User: The target is a transcriptional regulator from Planctomycetota, possibly just one domain of it.

Target sequence: MLPVVELVRTLRLQAMIRGYRFVTKIWVSVGRETGMPVDQYRHALSMELSGELFENCQIDCVEDDGAEIKLDRMEGILVLPKCSS

Starting minibinder: NKVNPNGGSVFDFNDEKDVSEGLTELQKIIKDKERLRKMSLKELKELILDMKAFLRKVKKKGILKKQVKKAEKELKPLSKAYYKMTGLSDSQ

Co-folded model of the target and the binder:
């Protein structure tokens, strides 16, 4: 059983570390052996990703053959864009 | 196409370079005593739990073993200080 909470903790830490104002997309692999339908996990995750940081976050969940749920990648918009220096 | 979209910054949990940078930033936060002093006990607890969760994930991958060990050693005093302030045991 892989709780959504641990995945969200990782996202919050990385958002803070990277300086994301908004997390715009995440990529998650859902192992077939977990017994968790991909759409069900995506919905549960979207409910846990509350708040301004995640309000427009796309969740890309894909199925694989494993027995675990993995956070593969995340994308965000920085608090202080580097365009101006 | 591996480059970031305009205005987007990507973190790849499977890219050893990205994970190493994440560990480096985690270590910087541990050393930023003024930032930690401004945090509430609730925020500090969440930070410690988040850092432990990230370190476990990297440790399972078997990569960056020296950096992970160093980060764990640096995190331990912070965790110990938290439990001291709250009167809780560090046996958990």
């Amino acid at each position: 059983m892989l709780p959504v909470v641990e995945l969200v903790r990782t996202l919050r830490l990385q958002a803070m570390i990277r300086g994301y104002r908004f997390v715009t997309k995440i990529w998650v692999s859902v192992g077939r052996e977990t017994g968790m339908p991909v759409d069900q996990y995506r919905h549960a995750l979207s409910m846990e990703l509350s708040g301004e940081l995640f309000e427009n976050c796309q969740i890309d969940c894909v199925e694989d053959d494993g027995a675990e749920i993995k956070l593969d990648r995340m994308e965000g918009i920085l608090v202080l864009p580097k365009c101006s220096s | 196409n591996k480059v970031n979209p305009n205005g987007g910054s990507v973190f790849d949990f499977n890219d050893e370079k990205d994970v190493s940078e994440g560990l480096t930033e985690l270590q910087k936060i541990i050393k930023d005593k003024e930032r930690l002093r401004k945090m509430s006990l609730k925020e500090l607890k969440e930070l410690i739990l988040d850092m432990k969760a990230f370190l476990r994930k990297v440790k399972k991958k078997g990569i960056l073993k020296k950096q992970v060990k160093k980060a764990e050693k640096e995190l331990k005093p912070l965790s110990k200080a938290y439990y001291k302030m709250t009167g809780l045991s560090d046996s958990q």

Where does the binder sit?

Model: On a target helix and the neighbouring strand. A short binder strand pairs with the target's backbone around M74 and G76, while binder helices cover the helical face that carries target R9, L13 and I17. These structures and all the binding effects, however plausible, are computed rather than measured.

User: True or false: compared with the starting design, the binder mutation N14Q changes binding very little.

Model: False; predicted binding deteriorates sharply. N14, in the loop after the binder's strand, hydrogen-bonds to target D72, whereas the mutant has no reliable placement. Glutamine keeps the amide but adds a carbon, so reach may matter here. The starting design remains the incumbent.

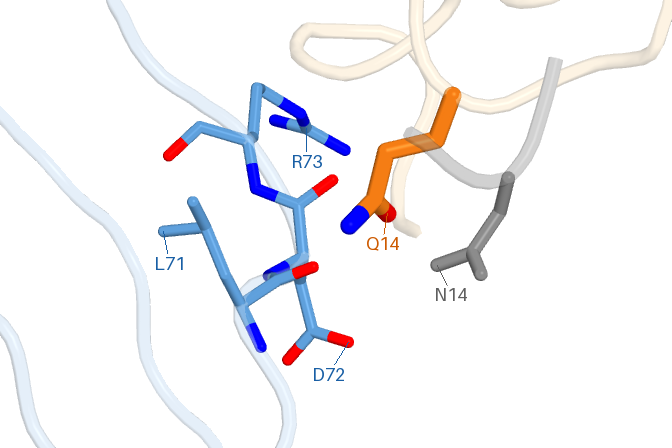
N14Q overlaid on the earlier pose near target L71, D72 and R73, with the old side chain gray, the new one orange and target residues blue. The close-ups each come from a single predicted structure, whose polar contacts are dashed; the text goes by what most predictions agree on, which may be fewer bonds.

User: Is N4S with D50N predicted to strengthen or weaken binding?

Model: Predicted to strengthen it, making this mutant the incumbent. Loop position 4 has no steady contact before or after. In helix 3, position 50 trades a salt bridge with target R9 for a hydrogen bond and still rests against R9 and L13. A neutral amide may suit that partly greasy spot, though neither mutation is tested alone.

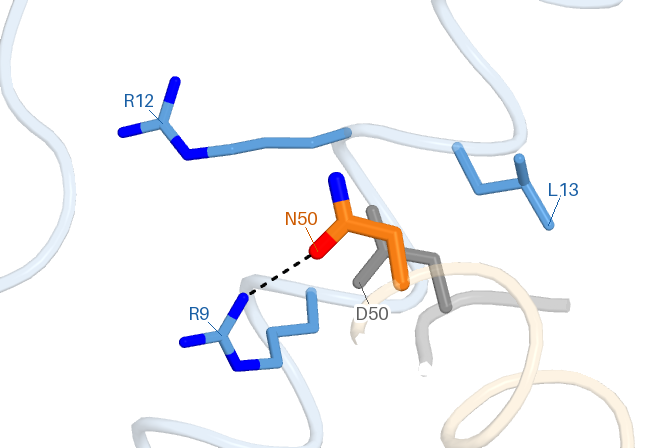
D50N beside target R9, R12 and L13.

User: Does binding get worse or better with F11L and E25D?

Model: Much worse, most likely. The incumbent's strand residue F11 lies against target Q14, R18 and M74, and E25 in helix 1 meets target I17. The mutant finds no convincing pose. Both side chains shrink and may fall short of their partners, but the blame can't be divided.

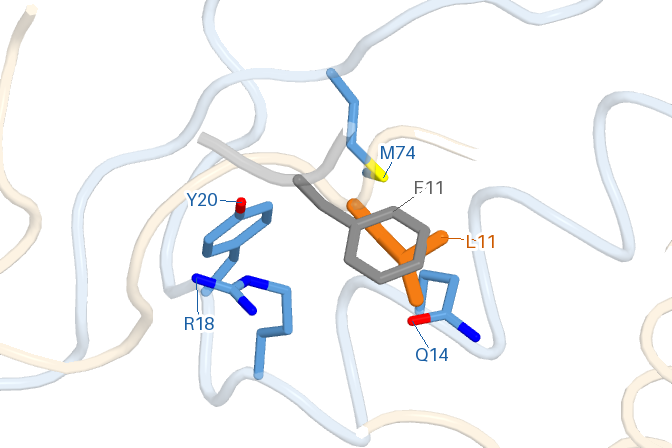
F11L overlaid on the earlier pose, with target Q14, R18, Y20 and M74.

User: Compared with the incumbent, does M51D improve binding?

Model: No, predicted binding declines steeply. M51 in helix 3 nestles against target L13, and with aspartate the complex becomes uncertain. Burying a charge against leucine is probably costly.

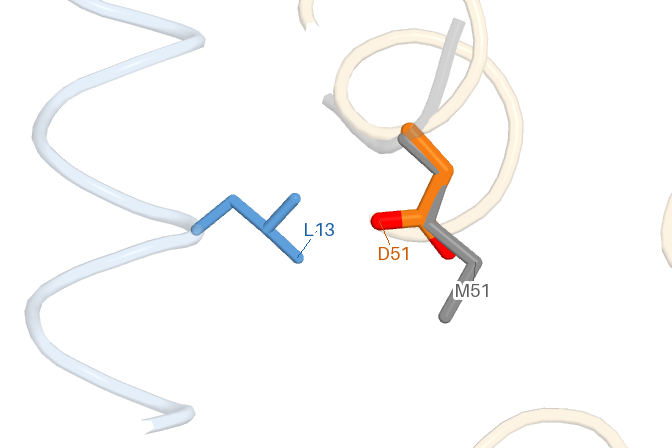
M51D superimposed on the earlier pose beside target L13.

User: Could N50W cost the binder some of its grip?

Model: Yes, the modelled grip loosens greatly. N50 hydrogen-bonds to target R9 and fits against L13, while the mutant has no dependable position. Tryptophan is probably too bulky for a space that accommodates asparagine or aspartate.

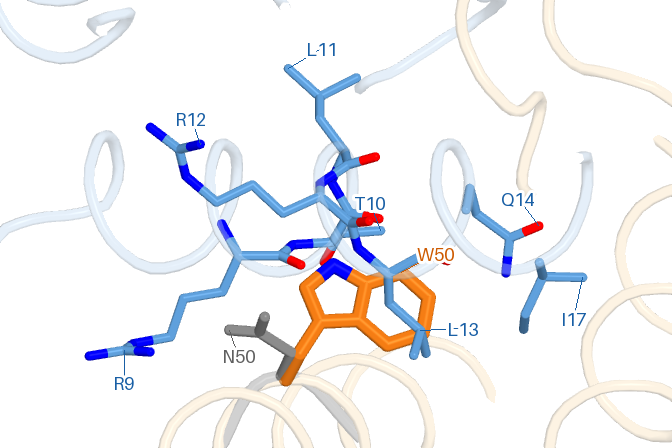
N50W on the earlier pose, amid target residues including R9, T10 and L13.

User: Do F11W and L26Y make a better or a worse binder?

Model: A far worse one, by prediction, with no trustworthy pose. Binder F11 fits among target Q14, R18 and M74, and L26 in helix 1 grazes target L13 and I17. Either enlargement could crowd the interface. Both replacements for F11 come with a second mutation, so a need for phenylalanine is only suggested.

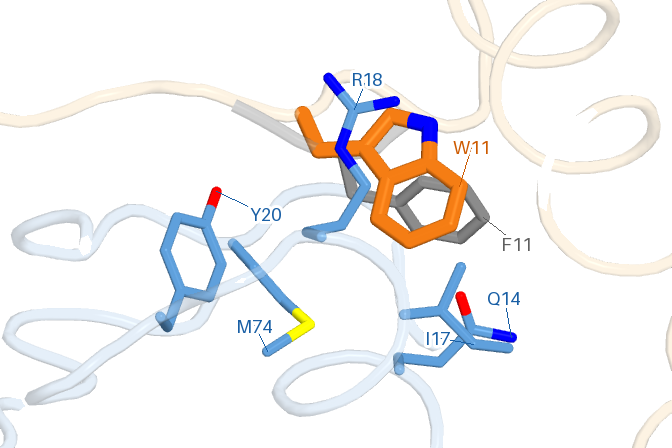
F11W among target Q14, I17, R18, Y20 and M74.

User: True or false: S9N changes binding very little.

Model: False; predicted binding improves, and S9N is carried forward. On the binder's strand, serine already hydrogen-bonds to target R18 and has backbone links to Y20 and G76. Asparagine keeps these and adds a hydrogen bond and packing with Y20. Its longer amide plausibly spans both R18 and Y20.

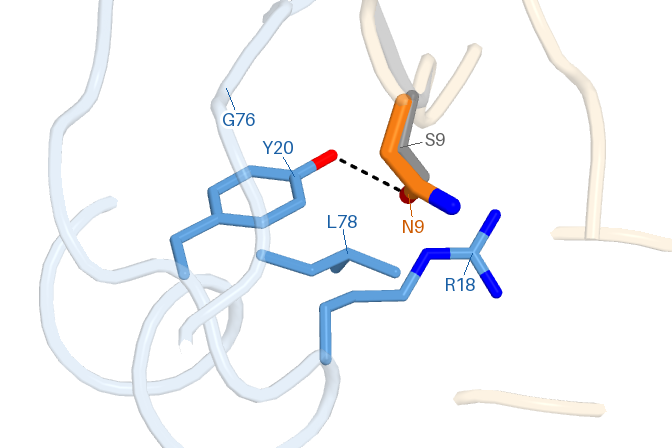
S9N with target R18, Y20, G76 and L78.

User: Should L26M with K80R strengthen or weaken binding?

Model: The pair is predicted to strengthen it, and both join the incumbent. Where L26 only brushes target L13 and I17, methionine settles against L13. Position 80, in helix 4, has no lasting target contact either way. That points to methionine's flexible, nonpolar reach, without isolating it.

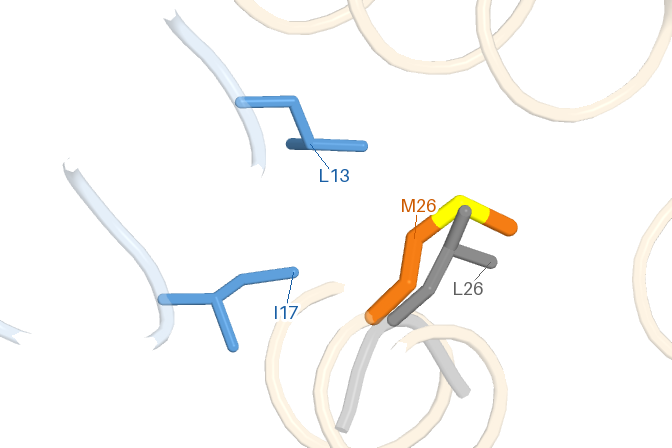
L26M beside target L13 and I17.

User: Is binding worse or better with D12H and N50D?

Model: Far worse, most likely, and no clear pose emerges. Strand residue D12 skims target D72 and R73, while N50 hydrogen-bonds to target R9. The starting design docks with aspartate at 50, which casts suspicion on D12H or the combination. D12's slight contacts don't explain so large a drop.

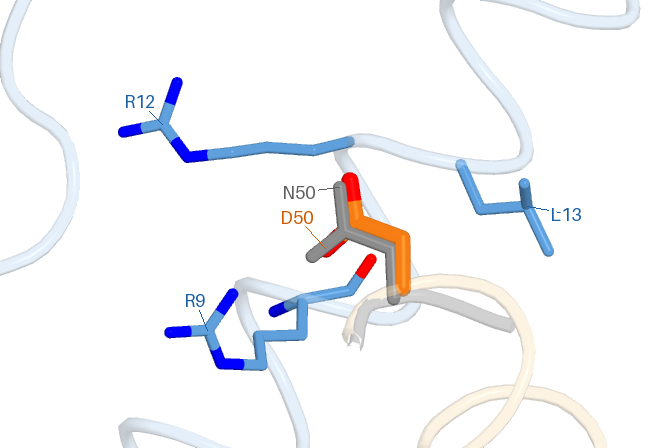
N50D overlaid on the earlier pose near target R9, R12 and L13.

User: Does V10A improve on the incumbent?

Model: No, computed binding declines heavily. V10 on the binder's strand leans on target R73 and E75. Alanine holds no steady contact, and the binder adopts a different pose. Branched valine probably supplies both packing and a preference for strand geometry.

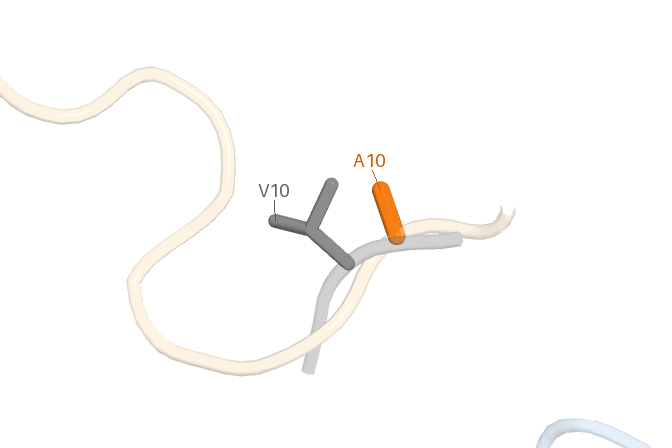
V10A with the old binder laid onto the new pose and no target residue near enough to draw.

User: Could K57L loosen the binder's grip?

Model: No, the predicted grip tightens, and this mutant becomes the incumbent. In helix 3, lysine makes only glancing contact with target T10 and L71, whereas leucine sits against both. Binder F54 also gains packing with target T10, and binder R56 with target E6. A compact hydrophobic group seems to suit this junction of target helix and strand.

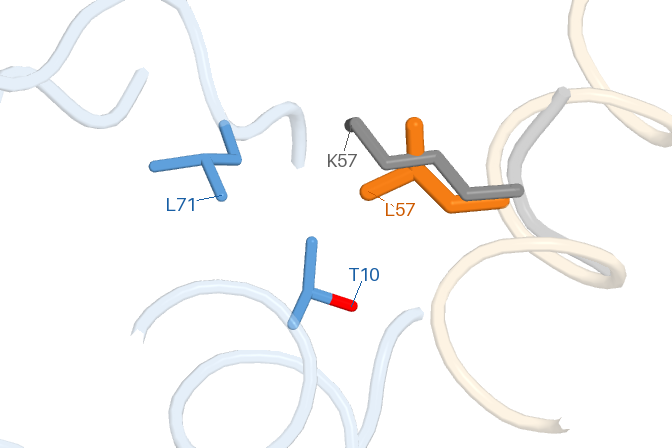
K57L beside target T10 and L71.

User: Does L49M turn this into a better or a worse binder?

Model: Neither; it stays comparable in the prediction, so L49 is kept. Both side chains reach from helix 3 to target R9, presumably covering its hydrocarbon stem equally well. A backbone hydrogen bond between binder F11 and target Y20 disappears at no evident cost.

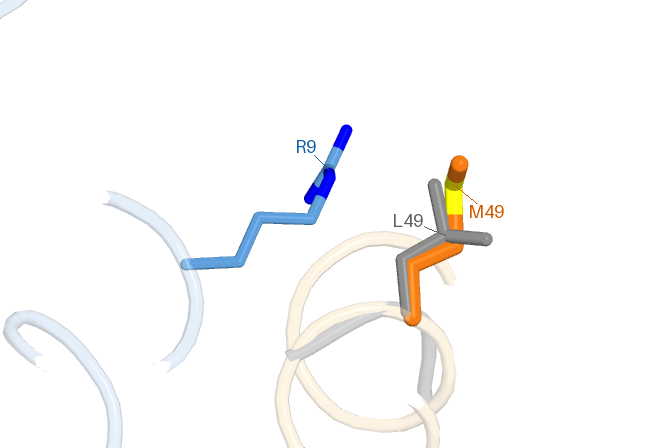
L49M next to target R9.

User: True or false: D12R with F13R makes little difference.

Model: False; predicted binding deteriorates severely, leaving no credible pose. D12 hardly meets the target, but loop residue F13 lodges between target T10, Q14 and the stretch from L71 to M74, pairing its backbone with D72. Replacing that ring with a charge probably removes an anchor, although the charge reversal at 12 may contribute.

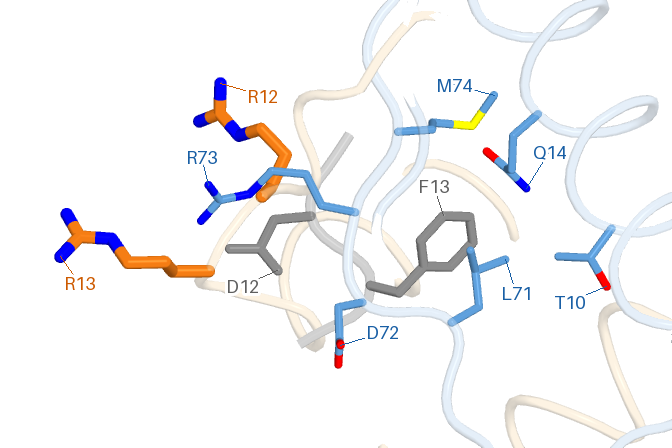
F13R and D12R on the earlier pose, with target T10, Q14 and L71 through M74.

User: Is L57H expected to strengthen or weaken binding?

Model: Neither; predicted binding stays about the same, and L57 remains. Histidine keeps the contacts with target T10 and L71 and adds K70, while binder R56 loses its packing against target E6. The position appears to reward covering T10 and L71, which a ring can also do.

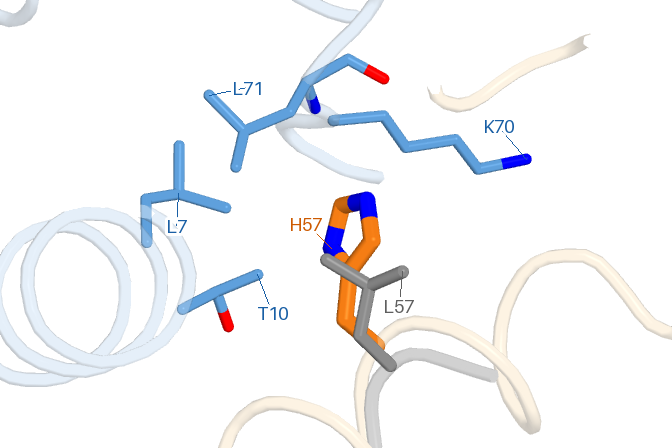
L57H among target L7, T10, K70 and L71.

User: Do G22Y and M26L make binding worse or better?

Model: Much worse, most likely, with no settled placement. G22 in helix 1 lies just within reach of target Q14 and I17, and M26 contacts target L13. Earlier designs dock with leucine at 26, so crowding by tyrosine is the likelier cause, though it isn't tested separately.

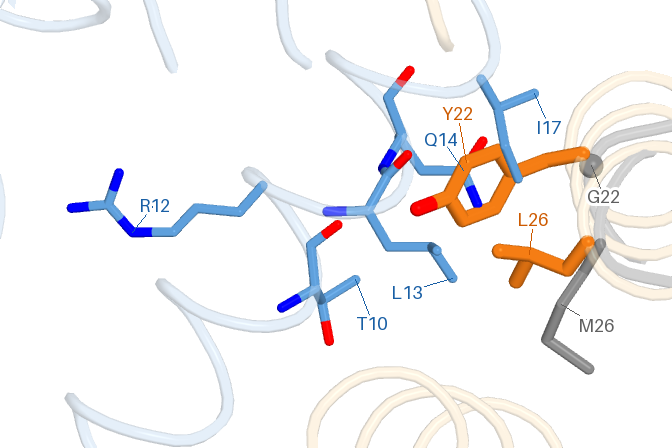
G22Y and M26L superimposed on the earlier pose near target L13, Q14 and I17.

User: Does the F54M mutant bind better than the incumbent?

Model: No, modelled binding is on a par, and F54 stays. From helix 3, its ring covers target T10, L13 and Q14. Methionine retains T10 and L13, apparently enough nonpolar coverage, even though binder R56 also stops packing against target E6.

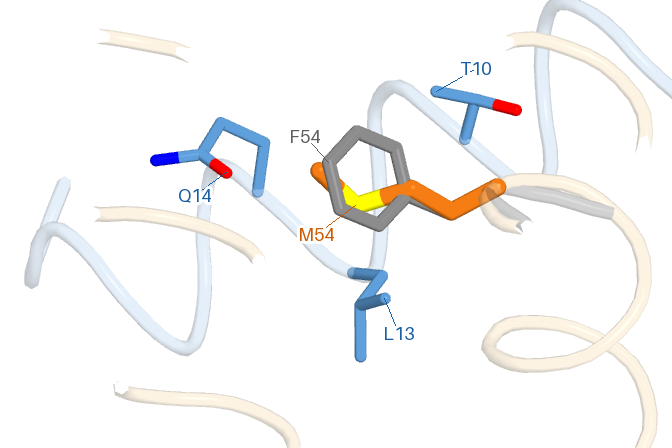
F54M with target T10, L13 and Q14.

User: Could M26K cost the binder some grip?

Model: Yes, the predicted grip loosens drastically. M26 presses against target L13, and the lysine mutant can't be placed reliably. Lysine is similarly long and flexible, so its charge is the probable trouble in a spot that accepts methionine or leucine.

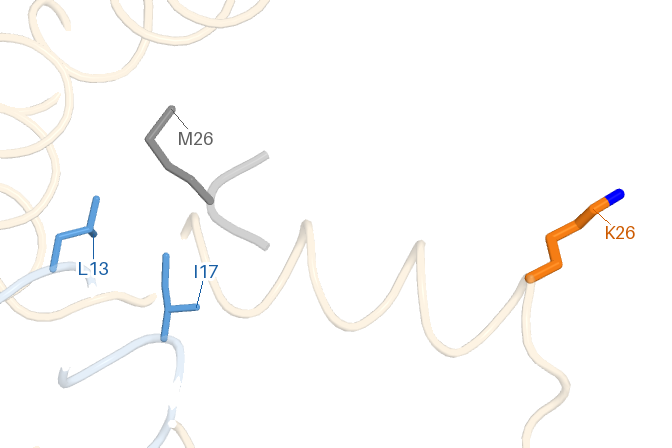
M26K overlaid on the earlier pose beside target L13 and I17.

User: Is the binder better or worse with N9Q and L47I?

Model: Neither; it is expected to be comparable, and the incumbent stands. Glutamine keeps the backbone links and packing at position 9 but gives up the side-chain hydrogen bonds to target R18 and Y20. Binder F11 also loses its backbone bond to Y20. In helix 3, isoleucine meets target M16 as leucine does. The contacts don't explain why those losses cost so little.

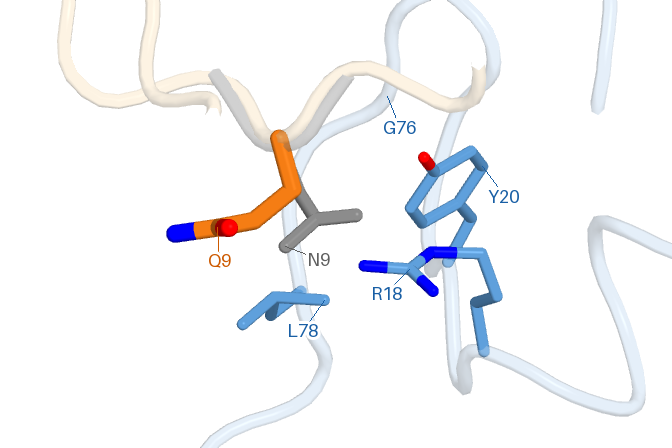
N9Q with target R18, Y20, G76 and L78.

User: True or false: D12E with F54L leaves binding much as it is.

Model: False; predicted binding deteriorates greatly, and the pose is unresolved. D12 only grazes target D72 and R73, whereas F54 covers target T10, L13 and Q14. Since methionine serves at 54, losing the ring isn't a sufficient explanation. Leucine's branched shape may fit poorly, or D12 may matter more than its contacts suggest.

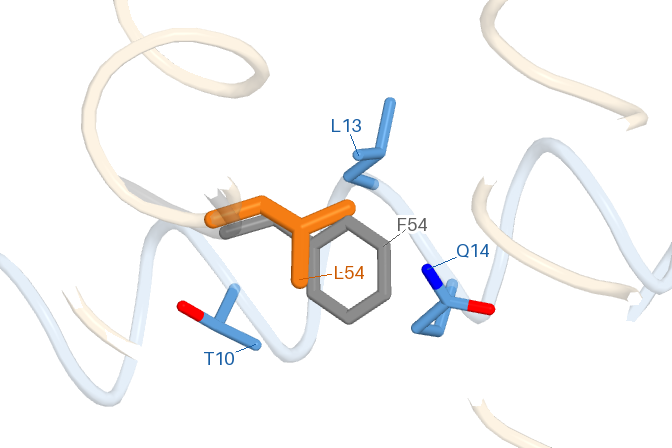
F54L on the earlier pose near target T10, L13 and Q14.

User: Which design comes out best overall?

Model: The one carrying N4S, S9N, L26M, D50N, K57L and K80R. It is predicted to bind far better than the start, with a confidently modelled interface. In that final model, binder S4 also hydrogen-bonds to target E75, a contact that isn't steady when the mutation first appears.

Final sequence: NKVSPNGGNVFDFNDEKDVSEGLTEMQKIIKDKERLRKMSLKELKELILNMKAFLRLVKKKGILKKQVKKAEKELKPLSRAYYKMTGLSDSQ

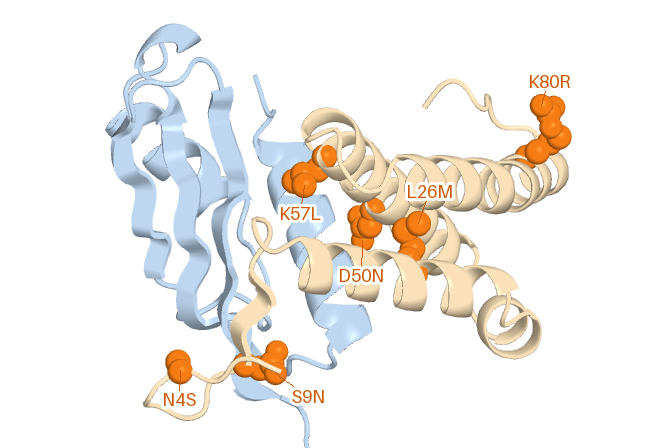
The whole final complex, with the target pale blue, the binder pale orange and side chains that differ from the start as orange spheres.

User: What does this target want from a binder?

Model: The predictions favor a strand and loop paired with the target's backbone from D72 to G76. On the binder, that means an amide at 9 beside target R18 and Y20, valine at 10, and a short amide at 14 for target D72. Phenylalanines at 11 and 13 appear to anchor this segment between the target's helix and strand, though that evidence comes from double mutants.

Over the target helix, they favor hydrophobic side chains around target L13: methionine at binder positions 26 and 51, and phenylalanine or methionine at 54. Leucine or histidine at 57 covers target T10 and L71, and a small polar residue at 50, probably best asparagine, meets target R9. Binder positions 47 and 49 tolerate the conservative swaps tried.

They disfavor charge at 26 or 51, great bulk at 50, trimming 10 and lengthening 14. Less certainly, they also argue against a large residue at 22, a charge at 13, leucine at 54 and replacing the binder's D12.